The target is a fibronectin type III domain-containing protein from a Flavobacteriales bacterium, and the sequence used may be just one domain of it.

Target: MEKFTVKIGISDLNSGALEDKGRNVYDSILGNASFPTLQGLLPALLKACDDLLAANLAMEFNGGKVASENKRLAEKALRAMLKSFGGYVQGASDGDKAKILSAAFDVAKDRAPLPPPSAPTKLTITRTALFGVLKVRWKGVHGAVLYYLEMQVGDSGVWTRVLTTSRVNHEMTGLTTGVEYTFRVQALATSGISEMSSTVSNIAA

The starting design is a 79-residue minibinder with two helices: GEEDEEDEEFEGILEFFRERVFESFFEDLFKILIILFWLWLGGVSPKKIRRVMKYLIERFRRRRRRYRKRMRKLEEAAE

Modelled complex:
Amino acid sequence: MEKFTVKIGISDLNSGALEDKGRNVYDSILGNASFPTLQGLLPALLKACDDLLAANLAMEFNGGKVASENKRLAEKALRAMLKSFGGYVQGASDGDKAKILSAAFDVAKDRAPLPPPSAPTKLTITRTALFGVLKVRWKGVHGAVLYYLEMQVGDSGVWTRVLTTSRVNHEMTGLTTGVEYTFRVQALATSGISEMSSTVSNIAA
Amino acid sequence: GEEDEEDEEFEGILEFFRERVFESFFEDLFKILIILFWLWLGGVSPKKIRRVMKYLIERFRRRRRRYRKRMRKLEEAAE
């Protein structure tokens, strides 16, 4: 079953929009069959909403230091109350999208850990006009930070890491002309290390 | 002074609303009407009445828009 995370969404709200949000949450949970255990908690939410409305009206009526401080305190209290209710709704809904929406909260899907990168593909090895030099190139892997290039002589079975690079190409120098070399490459990302690519061989000219 | 008396009167009106148990759409409308009536009786300056009236009317319109938007969102999620 796909589970969703409650998105509270109150950080950008001014005091008027905040009061609207609080009352919308109250109205949506009151008598809601999905949240029978939250019914007794609603009076505290309503009081926080009423306090903010009164503070907003006092600011419009006369303003001043006292009204401004009372507004700040009422906003802080309602923000804390809505964060608490976000947690209550998360627990009571068990991640059910419809239940979360019925409480007037938005949803965000639980983030899964990123999978490891895929193995690099299209590894190619080409000869150059220079003796003992092979050009090695592969297709970049999305999310890769580094690549590890490994080489063996012929089919010896002895792999040596010859390069660590962020690029997708390299010129191997100092190779013996007439000798076959086999290469493979793997990608490293923050999410892990890939499987090795298919091997590819060529003879150094 | 005169501002102190207006503040005390206005706070009394706000406390009256807090003691009522009306949670309906009409509660918002009645809040607008009752506040304006008491301010008018108390001789509060037209500037202060205009500010409070403007806030309450805009709050009322905003809440109606959000209610309609929420109901549409719930209908979409249910089907």

The site is largely helical. On the target, Leu53, Leu57 and Phe61 offer hydrophobic surface, Glu19, Asp20 and Asp27 form an acidic stretch around Arg23, and Leu101 and Asp106 lie farther along. All structures and binding effects here are computed, so they are plausible estimates rather than measurements.

Each candidate mutates the binder and is compared with the baseline, the best design so far.

## Candidate 1

Leucine goes in place of both Ile13 and Phe17 in the first helix, and predicted affinity rises. Neither position touches the target steadily before or after, so contacts do not explain the gain. This becomes the baseline.

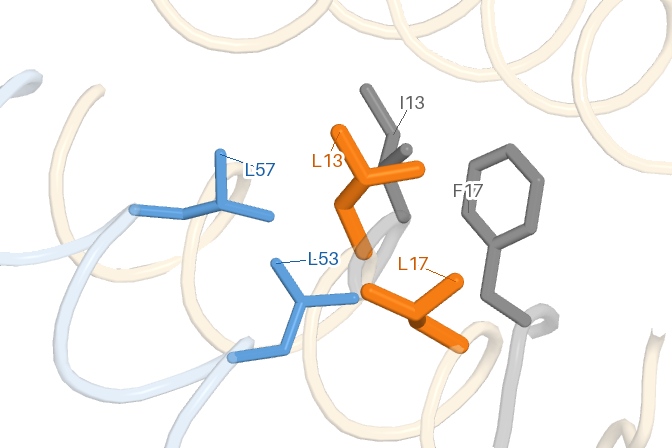
Leucines at binder positions 13 and 17 near target Leu53 and Leu57, with old side chains gray, new ones orange and target residues blue. Dashes in these pictures mark polar contacts in a single prediction; the text goes by what most predictions agree on, which may be fewer bonds.

## Candidate 2

With glutamine in place of Lys48, valine in place of Arg51 and methionine in place of Leu74, predicted affinity falls sharply. The model cannot place this binder reliably. In the baseline, Lys48 lies against target Phe61 and hydrogen-bonds to Asn62, Arg51 bonds to the backbone of target Glu60 and Phe61, and Leu74 touches target Leu101. Valine cannot make arginine's side-chain bonds, which may contribute.

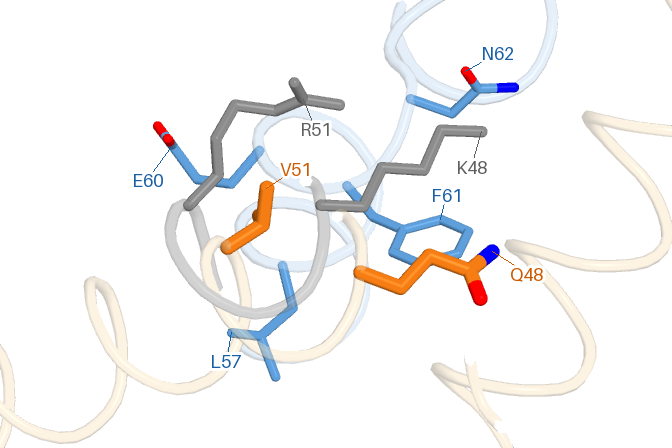
Gln48 and Val51, overlaid on the earlier pose, beside target Glu60, Phe61 and Asn62.

## Candidate 3

Phenylalanine goes in place of Leu14, tryptophan in place of Leu39, isoleucine in place of Tyr55 and glutamine in place of Arg62. Predicted affinity falls steeply, and again the pose is uncertain. The two leucines had little or no contact. Tyr55, however, covered target Asn56, Leu57 and Glu60 and hydrogen-bonded to Asn56, while Arg62 paired with target Asp20. Losing that ring and charge is a plausible cause.

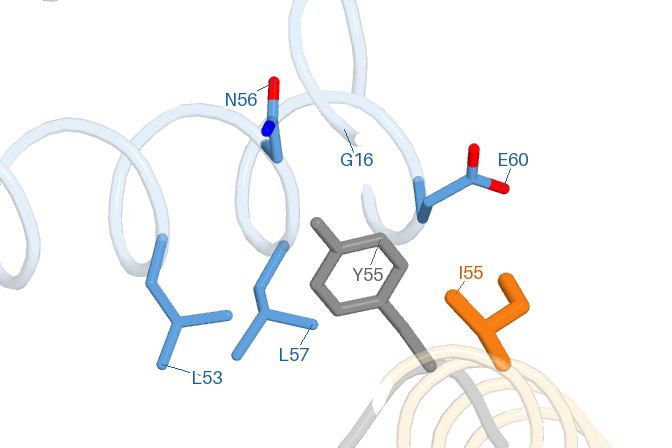
Isoleucine in place of Tyr55, near target Asn56, Leu57 and Glu60.

## Candidate 4

Lysine in place of Asp7, alanine in place of Phe10 and leucine in place of Ala77 make predicted affinity rise. Positions 7 and 10 have no steady contact either way. Ala77 only grazed target Leu101, whereas the longer leucine rests on target Lys97 and Ala98, and binder Leu13 now reaches Ala98 too. Added nonpolar packing may explain the gain, and all three mutations are kept.

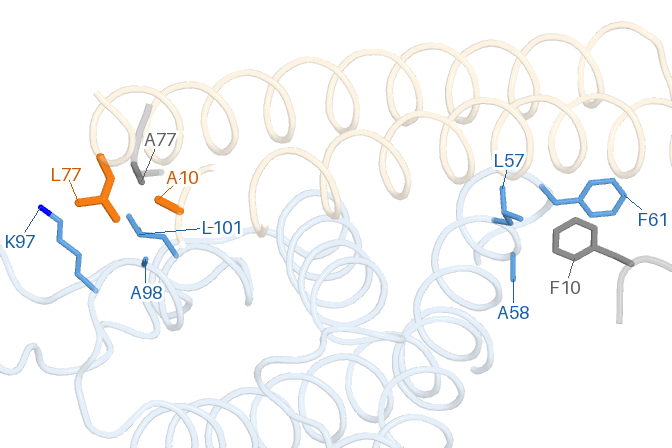
Leu77 and Ala10, with target residues including Phe61, Lys97 and Ala98.

## Candidate 5

Here valine is in place of Leu17, asparagine in place of Arg66, arginine in place of Lys73 and aspartate in place of Leu74. Predicted affinity falls. The pose shifts, and Asn66 and Arg73 gain hydrogen bonds, but position 17 leaves target Ser28 and Ser102, and position 74 leaves target Leu101. The new polar contacts apparently do not repay the lost packing.

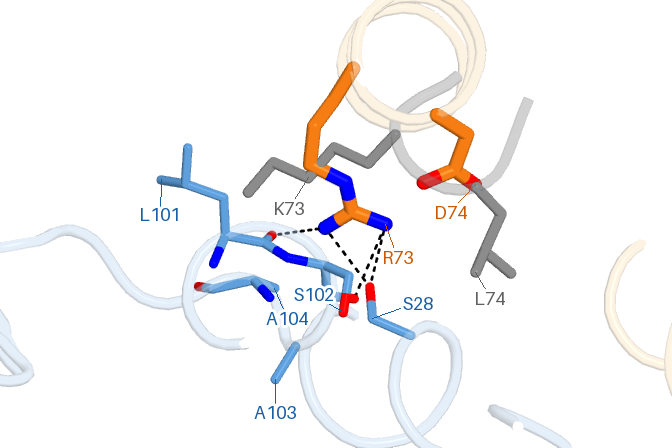
Arg73 and Asp74 near target Ser28, Leu101 and Ser102, with the old binder overlaid on the new pose.

## Candidate 6

Tyrosine in place of Leu39 and lysine in place of Arg63 bring a large fall in predicted affinity. Tyr39 gains packing against target Phe61. Arg63 had lain across target Asp20 and Arg23 and formed a salt bridge with Asp27, while lysine only brushes the aspartates. Arginine's broad, flat charged group may matter more than charge alone, though tyrosine could share the blame.

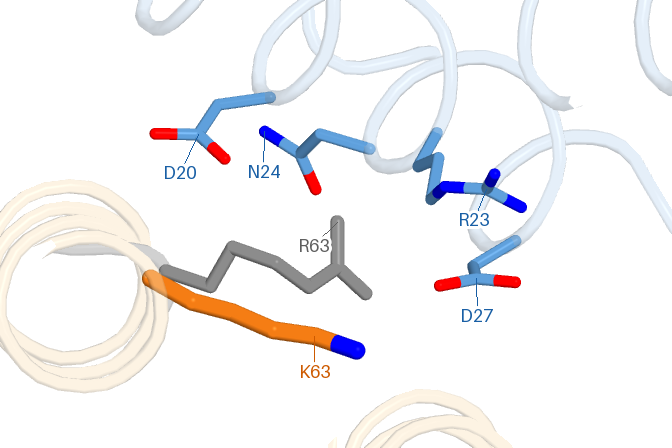
Lysine in place of Arg63, beside target Asp20, Arg23 and Asp27.

## Candidate 7

With histidine in place of Phe16 and phenylalanine in place of Arg66, predicted affinity rises. Histidine keeps the packing on target Gly31 and Asn32 and adds hydrogen bonds to the backbone of that loop, which phenylalanine's ring cannot make. Phe66 settles against target Asn24 and Ala104, where arginine had little contact, and binder Arg70 gains a salt bridge to target Asp106. Either mutation may help, and both join the baseline.

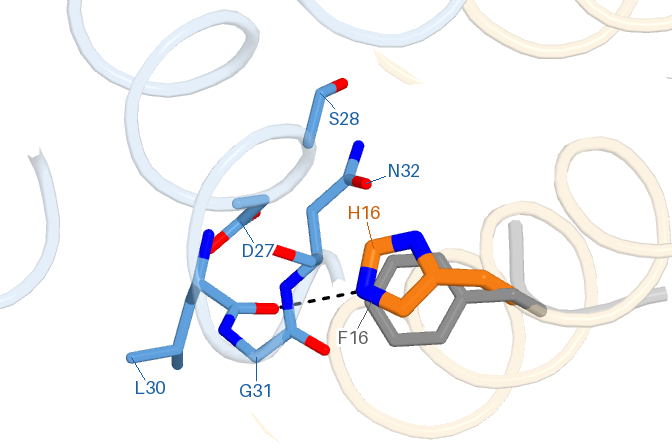
Histidine in place of Phe16, near target Leu30, Gly31 and Asn32.

## Candidate 8

Proline goes in place of Lys73 and isoleucine in place of Leu74, and predicted affinity falls a long way. Both still touch target Leu101, but the salt bridge from position 73 to target Asp106 goes, as does the contact of position 74 with target Ala98. Proline lacks a backbone NH and may distort the second helix.

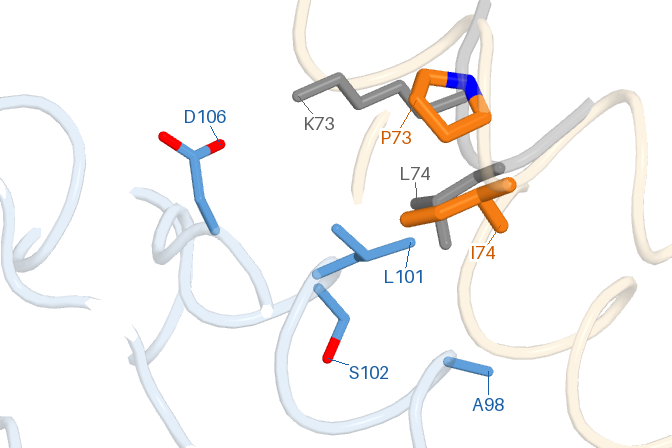
Pro73 and Ile74, with target Ala98, Leu101, Ser102 and Asp106.

## Candidate 9

Asparagine in place of His16, together with tyrosine in place of Arg62, makes predicted affinity fall markedly. Asparagine is polar but shorter, and holds none of histidine's contacts with the target loop. Tyrosine barely reaches target Asp20 and cannot replace the salt bridge. Either loss could be responsible.

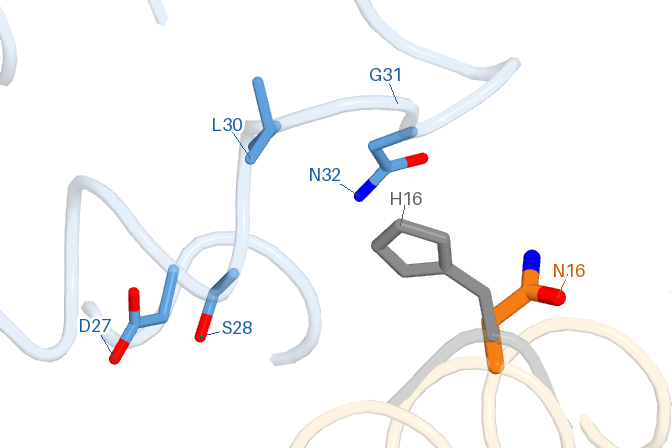
Asparagine in place of His16, near target Leu30, Gly31 and Asn32.

## Candidate 10

The sole mutation is glutamate in place of Lys73, and predicted affinity rises. The salt bridge to target Asp106 disappears and contact with target Leu101 fades, so local contacts do not explain the gain. That bridge is evidently dispensable, which suggests candidate 8 suffered for another reason. Glu73 is carried forward.

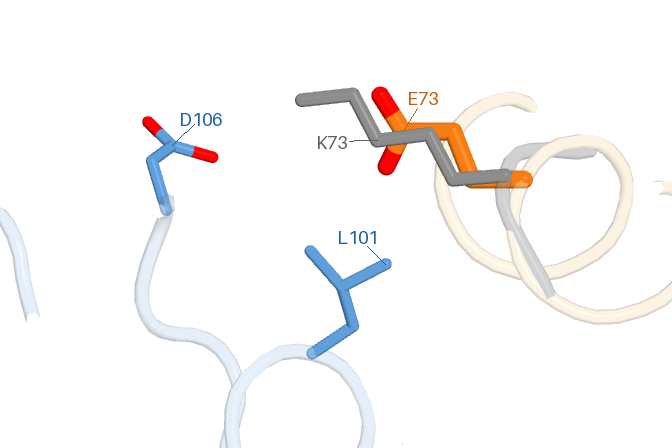
Glutamate in place of Lys73, with target Leu101 and Asp106.

## Candidate 11

Predicted affinity, with histidine in place of Arg59, falls. Arginine formed a salt bridge with target Glu19 and lay against Leu53. Histidine touches target Glu19 and hydrogen-bonds to Asp20, but loses the bridge and the Leu53 contact. A long, charged side chain seems to suit this spot, despite the nearby positive charge of target Arg23.

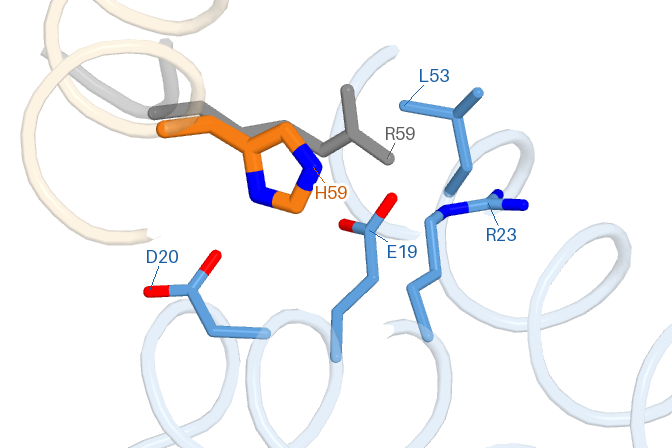
Histidine in place of Arg59, among target Glu19, Asp20, Arg23 and Leu53.

## Candidate 12

Leucine goes in place of Glu9, valine in place of Glu23, glutamine in place of Lys31 and phenylalanine in place of Tyr67. Predicted affinity rises. Leu9 trades a salt bridge with target Lys99 for packing against it, and removes a negative charge near target Asp96. Gln31 removes a positive charge near target Arg23. Phe67 gives up a hydrogen bond to target Asp27 and rests on Asn24, while Val23 has no steady contact. Less repulsion may be the benefit, and all four enter the baseline.

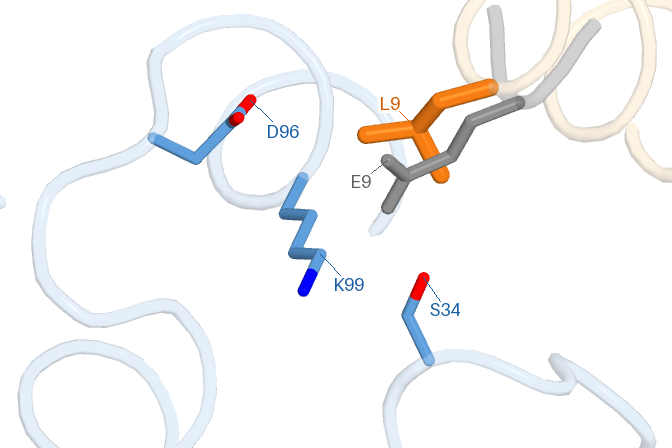
Leucine in place of Glu9, with target Ser34, Asp96 and Lys99.

## Candidate 13

Alanine in place of Ser24 and isoleucine in place of Leu33 leave predicted affinity about level. Position 24 only skims target Asp27 in either form, and position 33 makes no steady contact. The baseline stands.

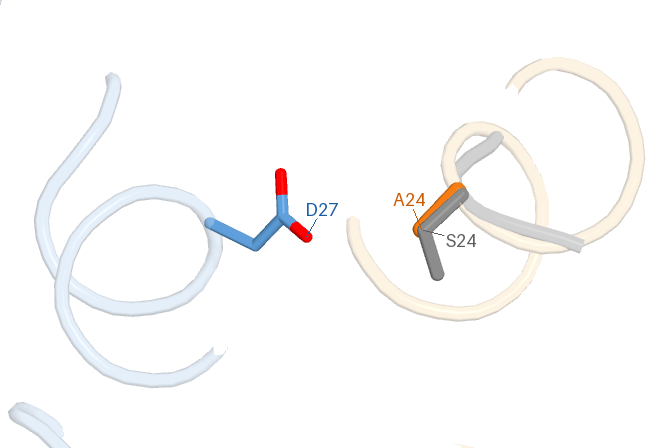
Alanine in place of Ser24, near target Asp27.

## Candidate 14

With glutamate in place of Asp4, alanine in place of Trp38 and leucine in place of Met71, predicted affinity hardly moves. None engages the target steadily, which probably explains why even losing tryptophan is tolerated. The mutations are not kept.

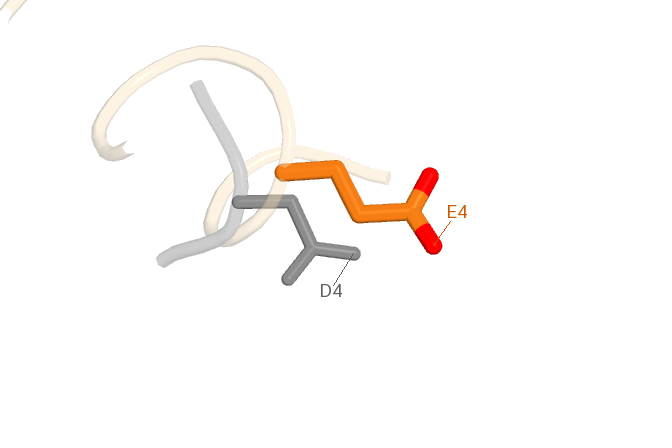
Glutamate in place of Asp4, with no target residue close enough to draw.

## Candidate 15

Threonine goes in place of Ile35 and glutamate in place of Arg61, and predicted affinity holds steady. Only a glancing contact with target Leu57 is lost at position 35, and the charge reversal lies outside the interface. The baseline stays.

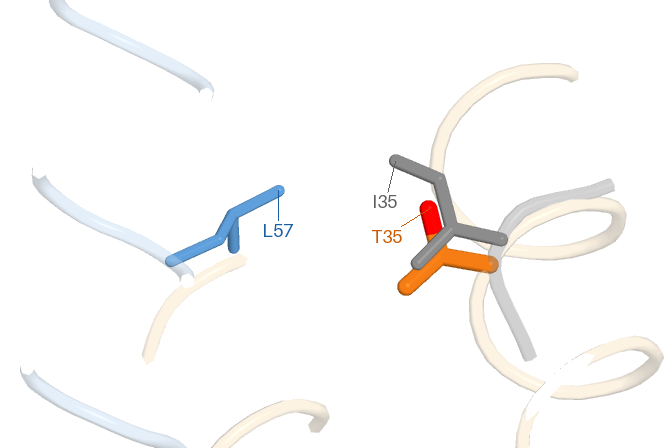
Threonine in place of Ile35, near target Leu57.

## Candidate 16

Glutamine in place of Glu79 leaves predicted affinity essentially unchanged. This terminal residue has no lasting target contact, charged or neutral, and the baseline remains.

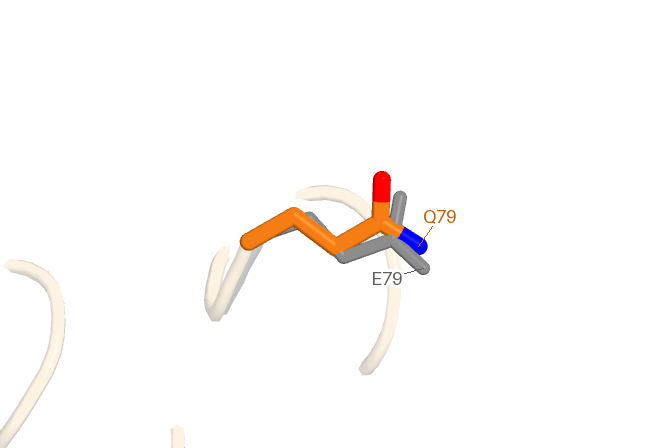
Glutamine in place of Glu79, with no target residue near enough to show.

## Candidate 17

With histidine in place of Arg59 and tyrosine in place of Phe60, predicted affinity falls. Position 60 makes no steady contact. His59 hydrogen-bonds to target Glu19 and Asp20, but again lacks the salt bridge and the packing on Leu53. Given candidate 11, histidine is the likely cause.

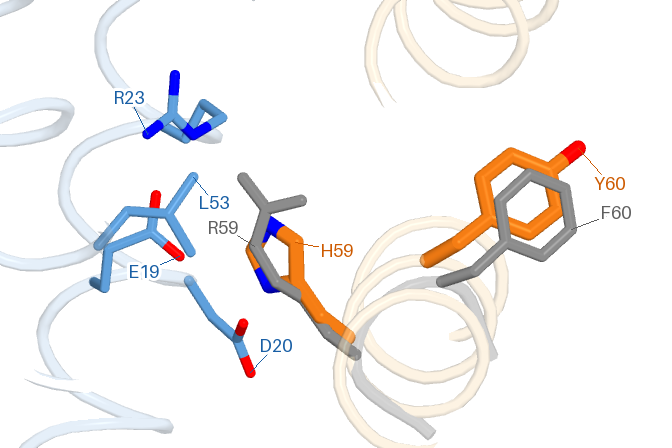
His59 and Tyr60, with target Glu19, Asp20, Arg23 and Leu53.

## What the target wants

The best design is candidate 12, which also carries the mutations of candidates 1, 4, 7 and 10. Its predicted affinity is far above the start's, and its interface is modelled with confidence.

Final design: GEEDEEKELAEGLLEHLRERVFVSFFEDLFQILIILFWLWLGGVSPKKIRRVMKYLIERFRRRRRFFRKRMRELEELAE

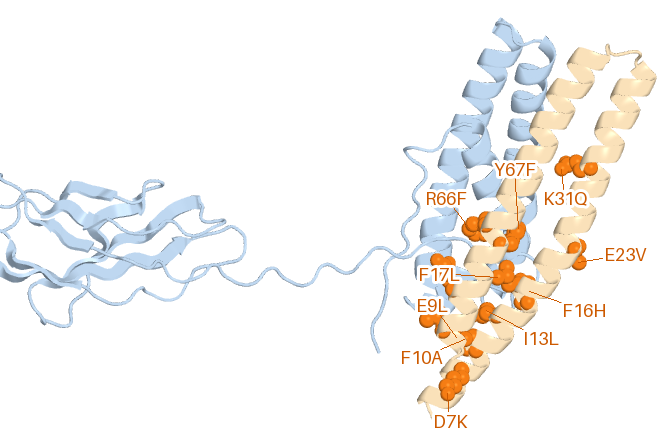
The final complex, with the target pale blue, the binder pale orange and side chains that differ from the start as orange spheres.

The predictions favor arginines along the target's acidic stretch: binder Arg59 for Glu19, Arg62 for Asp20 and Arg63 for Asp27, with Arg70 reaching Asp106. Only Arg59 is tested alone. Around target Leu57 and Phe61, they favor keeping the binder's hydrogen-bonding Lys48, Arg51 and Tyr55, backed by nonpolar Leu39, Val44 and Leu56.

Elsewhere, the favored binder has a polar ring, His16, against the target's Leu30 to Asn32 loop, and phenylalanines at 66 and 67 over target Asn24. Leucines at 9, 13, 74 and 77 cover the target surface from Lys97 to Ser102. Most of this evidence comes from combined mutations.

The predictions argue against shortening the interface arginines, against proline within the second helix, and, more tentatively, against replacing Leu74 or leaving like charges close together. An extra hydrogen bond or salt bridge does not by itself ensure higher predicted affinity.